Refining a three-helix minibinder against a plant SKP1-like protein

The target is an SKP1-like protein from Solanum, the plant genus of tomato and potato; proteins of this family are best known as adaptors that link F-box proteins to the cullin scaffold of ubiquitin ligases. The sequence modelled here may be one domain of it.

Target sequence: MASKKLVLKSSDGDEFEIEESIAVQSGTIKNMVDDDYTLIPLPNVNTQKLILIIEYMNKHAEKTDSNEEEIKEFDKEFLKDKNYQNMFELVVAANYLHISDLMNLLCQTIADRIKNKSVKAIREIFGIINDYTPEEEERVREEHKWAHEGEDIDESLD

The binder is a 66-residue minibinder made of three helices.

Starting binder sequence: SSEEVVETFIILAKQFYQMAKDGKISIALLKQIYVALDAVKEKYGPNNEEAKEILEKIRELIKEKQ

Here is the predicted structure of the unmutated complex.
């Protein structure tokens, strides 16, 4: 059923018209709609991200029992060419907007991409500064020995 | 910025914690994530209690499952 139209305003000041029924996939937008807002400023979401998020929400609003494979293919193509920084920015936006399905998709994709990477590689991916002295690296290694002991039978007792 | 890195870290840590509870990611992966993220706790801003809290929950979950 057609719902009323909303206007979403990005942090850059660009405005996008969207059906209310589509936009309420966002818990944040739904709360504003419940408070009778029809112009909804999104100061934490820039235009580039808002365009992607509207594309996601439009496609997922089409979801039925008969098109699950089409939706899965859309999700794969949606993230196929996005690097870690692109996905992190979308994670922040999805968190702000409370779009649970998008958050789950992003986090599973990130998890799948990092599952075979070293701890050092993961730190670089997250933008963690790698300025540790040899003494600091040894201290960190010692502090985290317990995390690797779960792979040895005896350490799993702790 | 460093604030954006910390914000992203906290969001992801919370999501990975829940995903591991739900069996969607392995404990072995959660361990790698924890070690990577815990190493940066000294680089958080003065209001880093949220980061410390989620890292402690992750540590407890890892120990429970191992």
């Amino acid at each position: 059923m057609a719902s009323k139209k909303l206007v979403l305003k990005s942090s850059d000041g660009d405005e996008f018209e969207i059906e209310e029924s589509i936009a309420v996939q966002s818990g944040t937008i739904k709360n504003m709609v419940d408070d009778d807002y029809t112009l909804i400023p999104l100061p934490n979401v820039n235009t580039q991200k808002l365009i992607l998020i509207i594309e996601y929400m439009n496609k997922h609003a089409e979801k039925t029992d008969s098109n699950e494979e089409e939706i899965k293919e859309f999700d794969k193509e949606f993230l196929k060419d996005k690097n870690y920084q692109n996905m992190f920015e979308l994670v922040v936006a999805a968190n702000y907007l409370h779009i649970s399905d998008l958050m789950n998709l992003l986090c599973q994709t990130i998890a799948d991409r990092i599952k075979n990477k070293s701890v050092k590689a993961i730190r670089e991916i997250f933008g963690i500064i790698n300025d540790y002295t040899p003494e600091e690296e040894e201290r960190v290694r010692e502090e985290h020995k317990w995390a690797h002991e779960g792979e040895d039978i005896d350490e799993s007792l702790d | 910025s460093s604030e954006e890195v910390v914000e992203t870290f906290i969001i992801l840590a919370k999501q990975f914690y829940q995903m591991a509870k739900d069996g969607k990611i392995s404990i072995a992966l959660l361990k790698q994530i924890y070690v990577a993220l815990d190493a940066v706790k000294e680089k958080y801003g003065p209001n880093n209690e949220e980061a410390k809290e989620i890292l402690e929950k992750i540590r407890e979950l890892i120990k429970e499952k191992q």

The site lies on helices in the second half of the target. Its core is hydrophobic: Phe88, Val91, Val92, Cys107, Ile110, Ala111, Ile114, Val119, Ile122, Phe126 and Ile129, with polar residues such as Asn95, Gln108, Lys115, Arg123 and Asn130 around them. In the starting model, binder helix 1 lies over the stretch from Phe88 to Ala111, and helix 2 runs from Ala111 past Phe126. Helix 3 reaches only the target's Trp146, near its C-terminal end. Everything that follows, structures and outcomes alike, is computed rather than measured: plausible, but untested at the bench.

The first round pairs two mutations, p.Glu7Asn/p.Tyr34Phe, on helices 1 and 2. In terms of binding the target, they presumably make the binder on par with the template, which stays as it was. Glu7 only grazes the target's Val92, and Asn7 makes no steady contact. Phe34 keeps Tyr34's packing against the target's Trp146, so the tyrosine hydroxyl is probably not needed there. Lys31 and Gln32 lose their hydrogen bonds to the target's backbone, with no clear predicted cost.

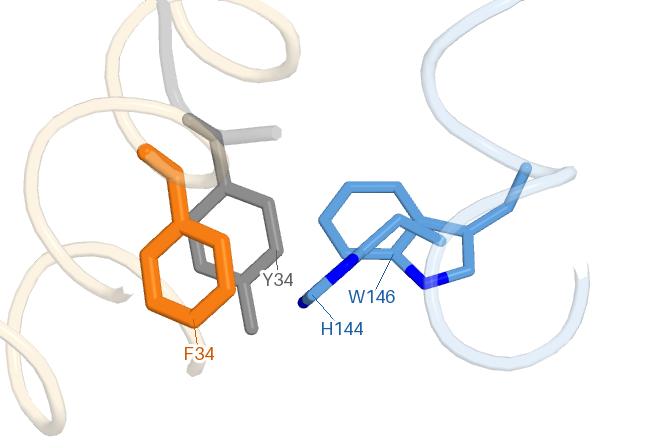
Close-up of p.Tyr34Phe beside the target's His144 and Trp146, with the old side chain in gray, the new one in orange and the target's residues in blue. Only one of the repeated predictions is pictured each time, with dashes for its possible hydrogen bonds; the discussion ignores those that don't recur across predictions.

The second round takes p.Val35Asn on helix 2 with p.Ile62Val on helix 3. For this variant, the interface with the target is predicted to bind no differently, and the template is kept. Val35 packs on the target's Val119 and His144; Asn35 keeps only Val119. Ile62 sits against the target's Trp146, and the shorter Val62 loses it, as does neighbouring Lys63. Losing these contacts at little predicted cost suggests that the Trp146 end contributes modestly.

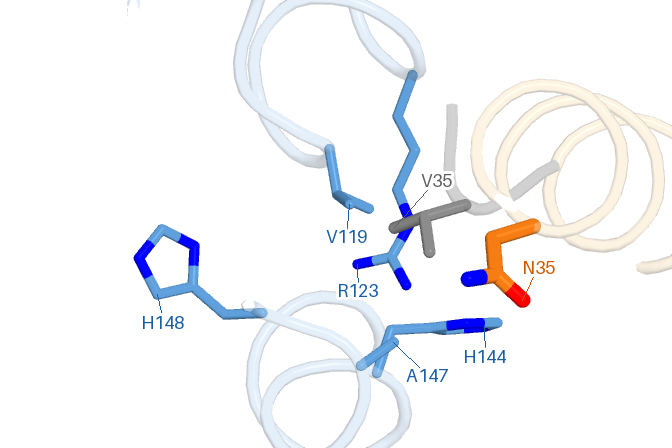
Close-up of p.Val35Asn, with the target's Val119, Arg123, His144, Ala147 and His148.

The third round changes two helix 2 residues that face the target, p.Ile33Ala/p.Ala36Asn. Binder against the target, this is a large predicted regression from the template, which is retained. Ile33 packs on the target's Ile114, and Ala33 makes no steady contact. Ala36 sits on the target's Ile122, whereas Asn36 shifts to Phe126. Phe16 also loses Ile110. The likely reason is a loss of hydrophobic packing, though the pair does not show which mutation matters more.

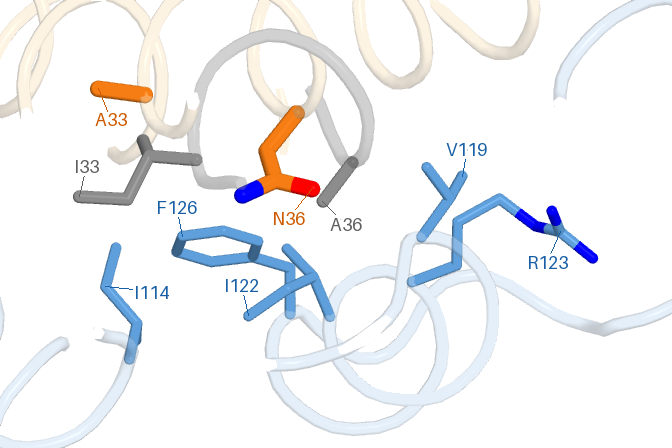
Close-up of p.Ile33Ala and p.Ala36Asn, with the target's Ile114, Val119, Ile122, Arg123 and Phe126.

The fourth round joins p.Leu12Tyr on helix 1 to p.Lys24Gly in the loop between helices 1 and 2. In terms of binding the target, the pair presumably makes the binder far inferior to the template, which stands. Tyr12 still packs on the target's Phe88, Val91 and Phe126, as Leu12 does, and Gly24 even gains a backbone hydrogen bond to Gln108. Around them, though, Thr8 loses Phe88 and Ile11 loses Val91 and Val92. The bulkier tyrosine may be displacing its neighbours, but glycine in the loop could also contribute.

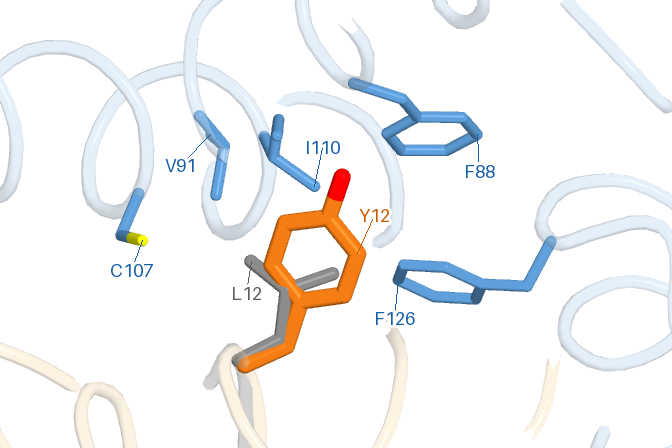
Close-up of p.Leu12Tyr, with the target's Phe88, Val91, Cys107, Ile110 and Phe126.

The fifth round combines p.Phe9Leu on helix 1 with p.Gln32Asn on helix 2. For this variant, the interface with the target is predicted to bind better, and it becomes the new template. Phe9 makes no steady contact, while Leu9 packs on the target's Phe126 and Ile128. Gln32 has a side-chain hydrogen bond to the backbone of Lys117; Asn32 gives that up and packs on Val119. The added hydrophobic contact from Leu9 is a plausible source of the gain, but the two mutations are not separated.

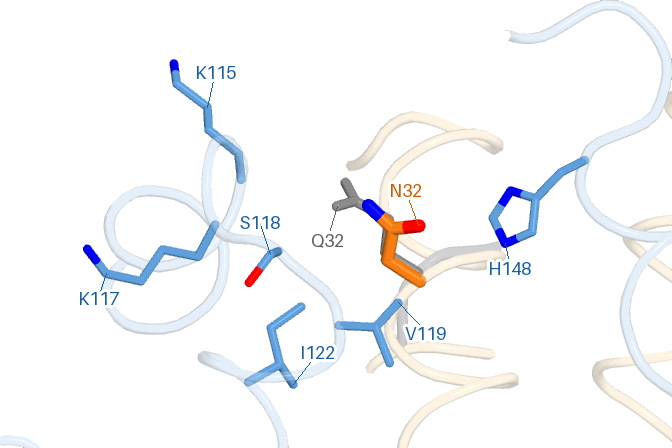
Close-up of p.Gln32Asn, with the target's Lys115, Lys117, Ser118, Val119, Ile122 and His148.

The sixth round, on this new template, tries p.Leu29Tyr on helix 2 with p.Arg59Asn on helix 3. Binder against the target, it is a predicted regression, and the template is unchanged. Leu29 packs on the target's Ala111, Ile114 and Lys115. Tyr29 keeps Ala111 and Lys115 and gains a hydrogen bond to Asp112, but loses Ile114, which Ile33 loses too. Asn59 no longer reaches Trp146. The new polar contact probably does not repay the lost hydrophobic ones.

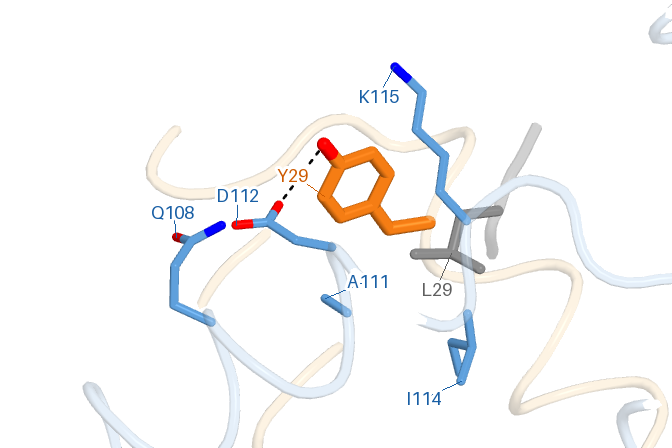
Close-up of p.Leu29Tyr, with the target's Gln108, Ala111, Asp112, Ile114 and Lys115.

The seventh round returns to position 35 with p.Val35Asn/p.Ala39Trp, both on helix 2. In terms of binding the target, these presumably make the binder on par with the template, which stays. Asn35 keeps Val119 and swaps His144 for Ala147. Ala39 has only a backbone hydrogen bond to the target's Tyr132; Trp39 packs on Ile128 and Tyr132 and hydrogen-bonds to Asp131 and to the backbone of Ile129. Those gains may be offset by losses nearby, where Asp38 gives up His144 and Val40 gives up Ile128.

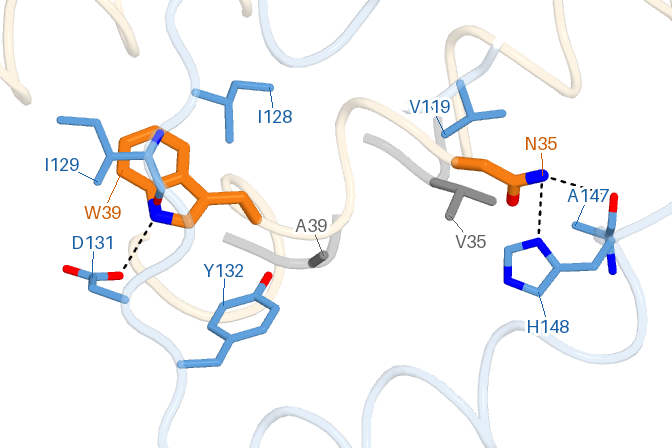
Close-up of p.Val35Asn and p.Ala39Trp, with the target's Val119, Ile128, Ile129, Asp131, Tyr132, Ala147 and His148.

The eighth round tests p.Leu29Met/p.Ala39Leu on helix 2. For this variant, the interface with the target is predicted to bind worse, so the template holds. Met29 keeps Ala111 and Lys115 but, like tyrosine there, loses Ile114. Leu39 adds packing on the target's Arg123, Tyr132 and Val140 and keeps the backbone hydrogen bond. Extra contact at position 39 evidently does not rescue the pair, and the loss at Ile114 is a reasonable suspect.

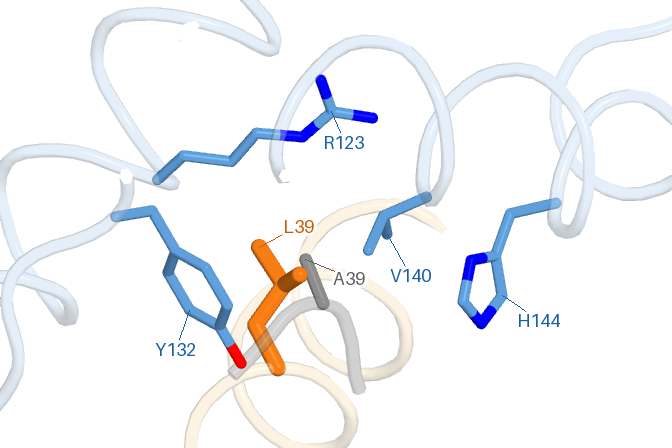
Close-up of p.Ala39Leu, with the target's Arg123, Tyr132, Val140 and His144.

The ninth round sets p.Glu7Thr on helix 1 beside p.Leu37Tyr on helix 2. Binder against the target, no real change from the template is predicted, and nothing is carried forward. Thr7, like Asn7 before it, makes no steady contact. Leu37 packs on the target's Phe126, and Tyr37 covers both Phe126 and Ile128. Phe16, however, moves onto Phe126 and leaves Cys107 and Ile110, which may cancel the benefit.

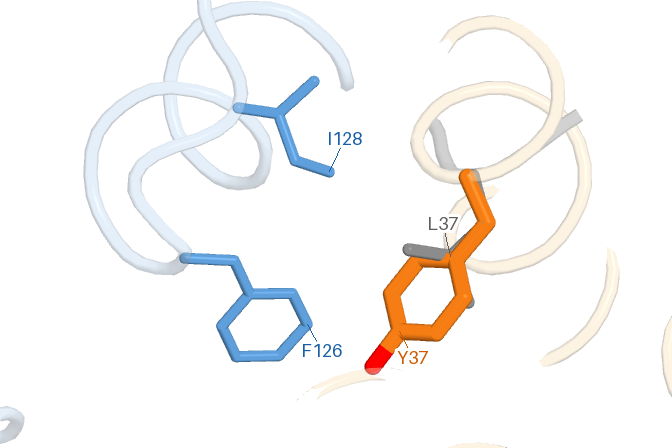
Close-up of p.Leu37Tyr, with the target's Phe126 and Ile128.

The tenth round pairs p.Leu29Ile on helix 2 with p.Ile62Gly on helix 3. In terms of binding the target, it presumably makes the binder inferior to the template, which is kept. Ile29 is as hydrophobic as leucine but branches differently, and it too loses Ile114 while holding Ala111 and Lys115. Gly62 drops Trp146. Side-chain shape may therefore matter at position 29, although glycine within a helix is also a liability.

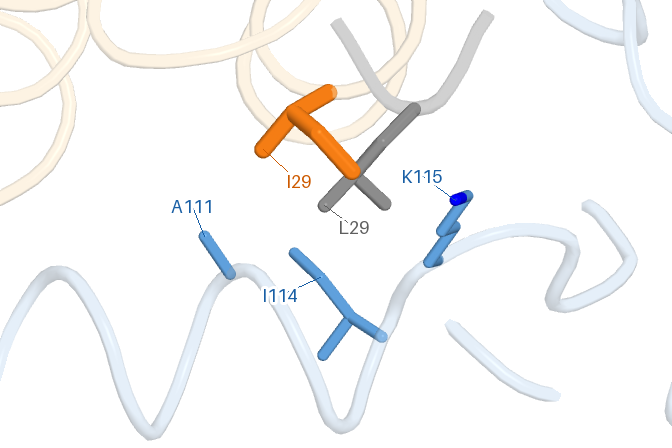
Close-up of p.Leu29Ile, with the target's Ala111, Ile114 and Lys115.

The eleventh round takes p.Met19Ser on helix 1 with p.Lys43Phe on helix 2. For this variant, the interface with the target is predicted to bind no differently, and the template remains. Met19 packs on the target's Cys107 and Gln108; Ser19 only grazes Cys107. Lys43 has a salt bridge with Asp131 and packs on Tyr132, and Phe43 has neither. A new salt bridge from Lys41 to the target's Glu136 may make up for the lost charge pairing.

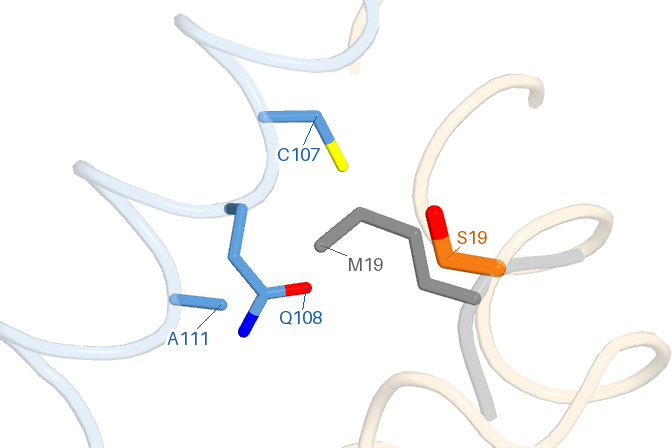
Close-up of p.Met19Ser, with the target's Cys107, Gln108 and Ala111.

The twelfth round puts aromatics on both helices with p.Gln15Phe/p.Asn32Trp. Binder against the target, this is a large predicted regression, and the template stays. Phe15 keeps Gln15's packing on the target's Met103 and Cys107. Trp32 trades Val119 for Ser118, Ile122 and His148, while Leu9 loses Ile128, Ile33 loses Ile114 and Ala36 loses Ile122. Tryptophan is much larger than asparagine and may crowd its neighbours, though the pair leaves this unproven.

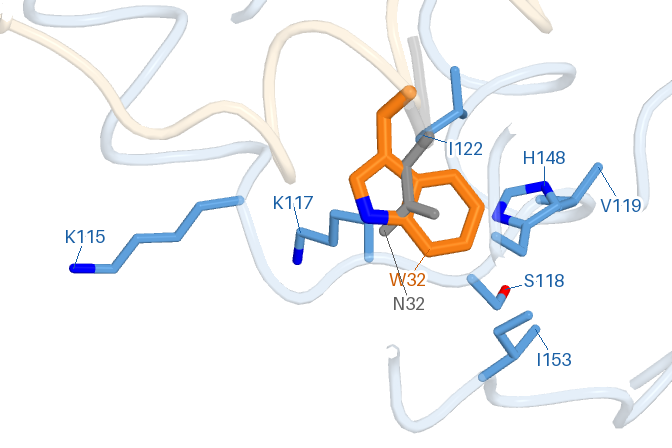
Close-up of p.Asn32Trp, with the target's Lys115, Lys117, Ser118, Val119, Ile122, His148 and Ile153.

The thirteenth round revisits two helix 2 positions with p.Ile33Ala/p.Ala36Leu. In terms of binding the target, the pair presumably makes the binder inferior to the template, which is retained. Leu36 keeps Ile122 and adds Arg123, but Ala33 again loses Ile114, and Phe16 again loses Ile110. Since a hydrophobic residue at 36 does not prevent the drop, the shortened side chain at 33 is a likely contributor to both Ile33Ala results.

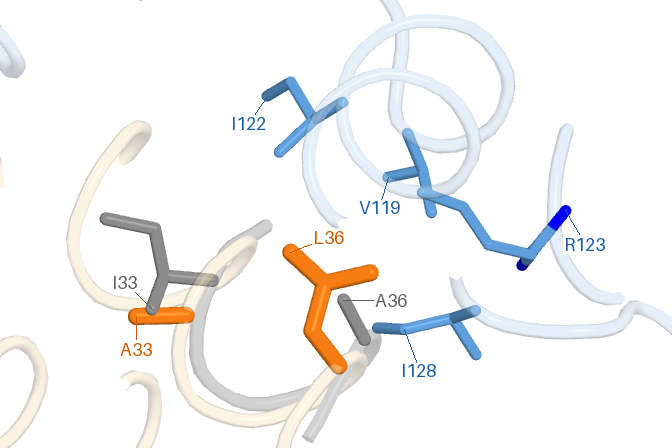
Close-up of p.Ile33Ala and p.Ala36Leu, the old binder laid onto the new pose, with the target's Val119, Ile122, Arg123 and Ile128.

The fourteenth round makes two hydrophobic swaps, p.Met19Leu on helix 1 and p.Leu37Phe on helix 2. For this variant, the interface with the target is predicted to bind about as well as before, and the template is not replaced. Leu19 keeps Cys107 but loses Gln108. Phe37 keeps Phe126 and adds Ile128, much as Tyr37 does. Ile11 loses Val91, so small gains and losses seem to balance.

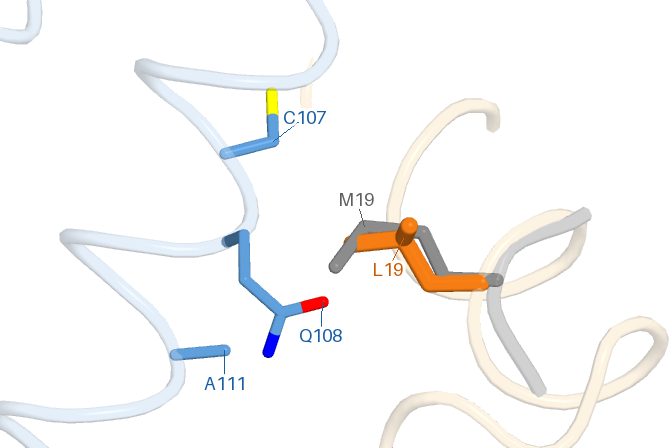
Close-up of p.Met19Leu, with the target's Cys107, Gln108 and Ala111.

The fifteenth round changes helix 2 with p.Val35Ile/p.Lys41Met. Binder against the target, it is a predicted improvement, and it becomes the template. Ile35 keeps Val119 and gives up His144; position 41 has no steady contact before or after. Nearby, Ile33 and Ala36 both gain Phe126 and Ala39 gains Arg123, while Leu9 loses Ile128. The slightly larger isoleucine may favour this tighter hydrophobic packing, but a part for Met41 cannot be excluded.

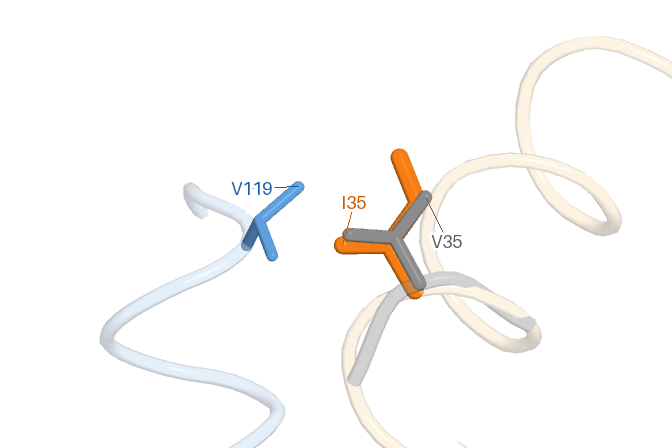
Close-up of p.Val35Ile, the old binder laid onto the new pose, with the target's Val119.

The sixteenth round tries p.Leu37Asp/p.Tyr44Phe on helix 2. In terms of binding the target, the two presumably leave the binder on par with the template, which stands. Asp37 still packs on Phe126, and Ala39 gains Val140. Phe44 loses Tyr44's contact with the target's Asn130 and only grazes Gly127. The contacts do not explain why a charged residue at 37 costs so little.

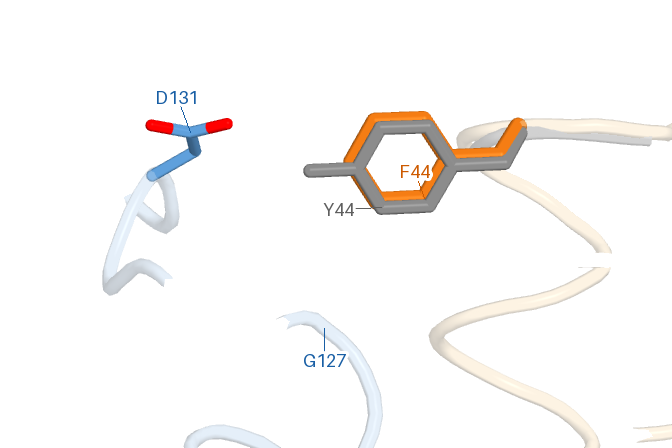
Close-up of p.Tyr44Phe, the old binder laid onto the new pose, with the target's Gly127 and Asp131.

The best design is therefore the template from the fifteenth round, carrying p.Phe9Leu/p.Gln32Asn/p.Val35Ile/p.Lys41Met. It is predicted to bind far better than the starting binder. All its steady contacts come from helices 1 and 2, and most are hydrophobic.

Final binder sequence: SSEEVVETLIILAKQFYQMAKDGKISIALLKNIYIALDAVMEKYGPNNEEAKEILEKIRELIKEKQ

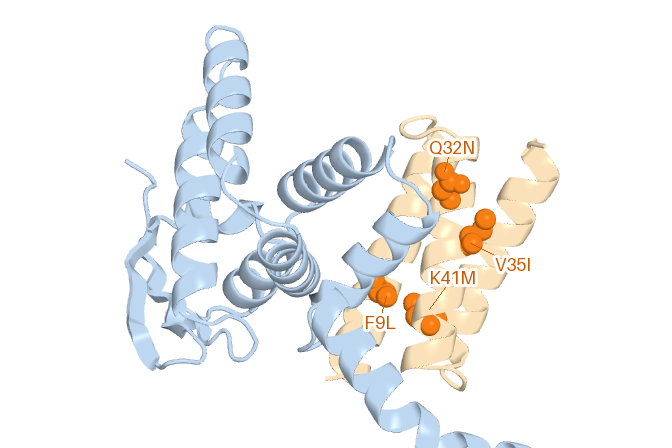
The whole final complex, with the target in pale blue, the binder in pale orange and the side chains that differ from the start as orange spheres.

Taken together, the predictions favor a binder that lays two helices along the target's hydrophobic groove. On helix 1, Thr8, Ile11 and Leu12 cover Phe88, Val91 and Val92, and Phe16 covers Ile110 and Ala111; of these only Leu12 was varied, and tyrosine there came with a large predicted loss. Leu9 adds packing on Phe126 and Ile129. On helix 2, position 29 appears to want leucine: tyrosine, methionine and isoleucine all lose Ile114 and all rank worse, though each had a partner mutation. Position 33 seems to want a side chain long enough to reach Ile114, such as isoleucine. Position 35 tolerates asparagine but did best as isoleucine, and position 32 looks better with a small asparagine than with tryptophan. Positions 7, 19 and 37 are forgiving, so they are poor places to look for large gains. What the predictions advise against is shortening Ile33, replacing Leu29, or placing bulky aromatics at 12 or 32, with the reminder that these mutations were only ever tested in pairs.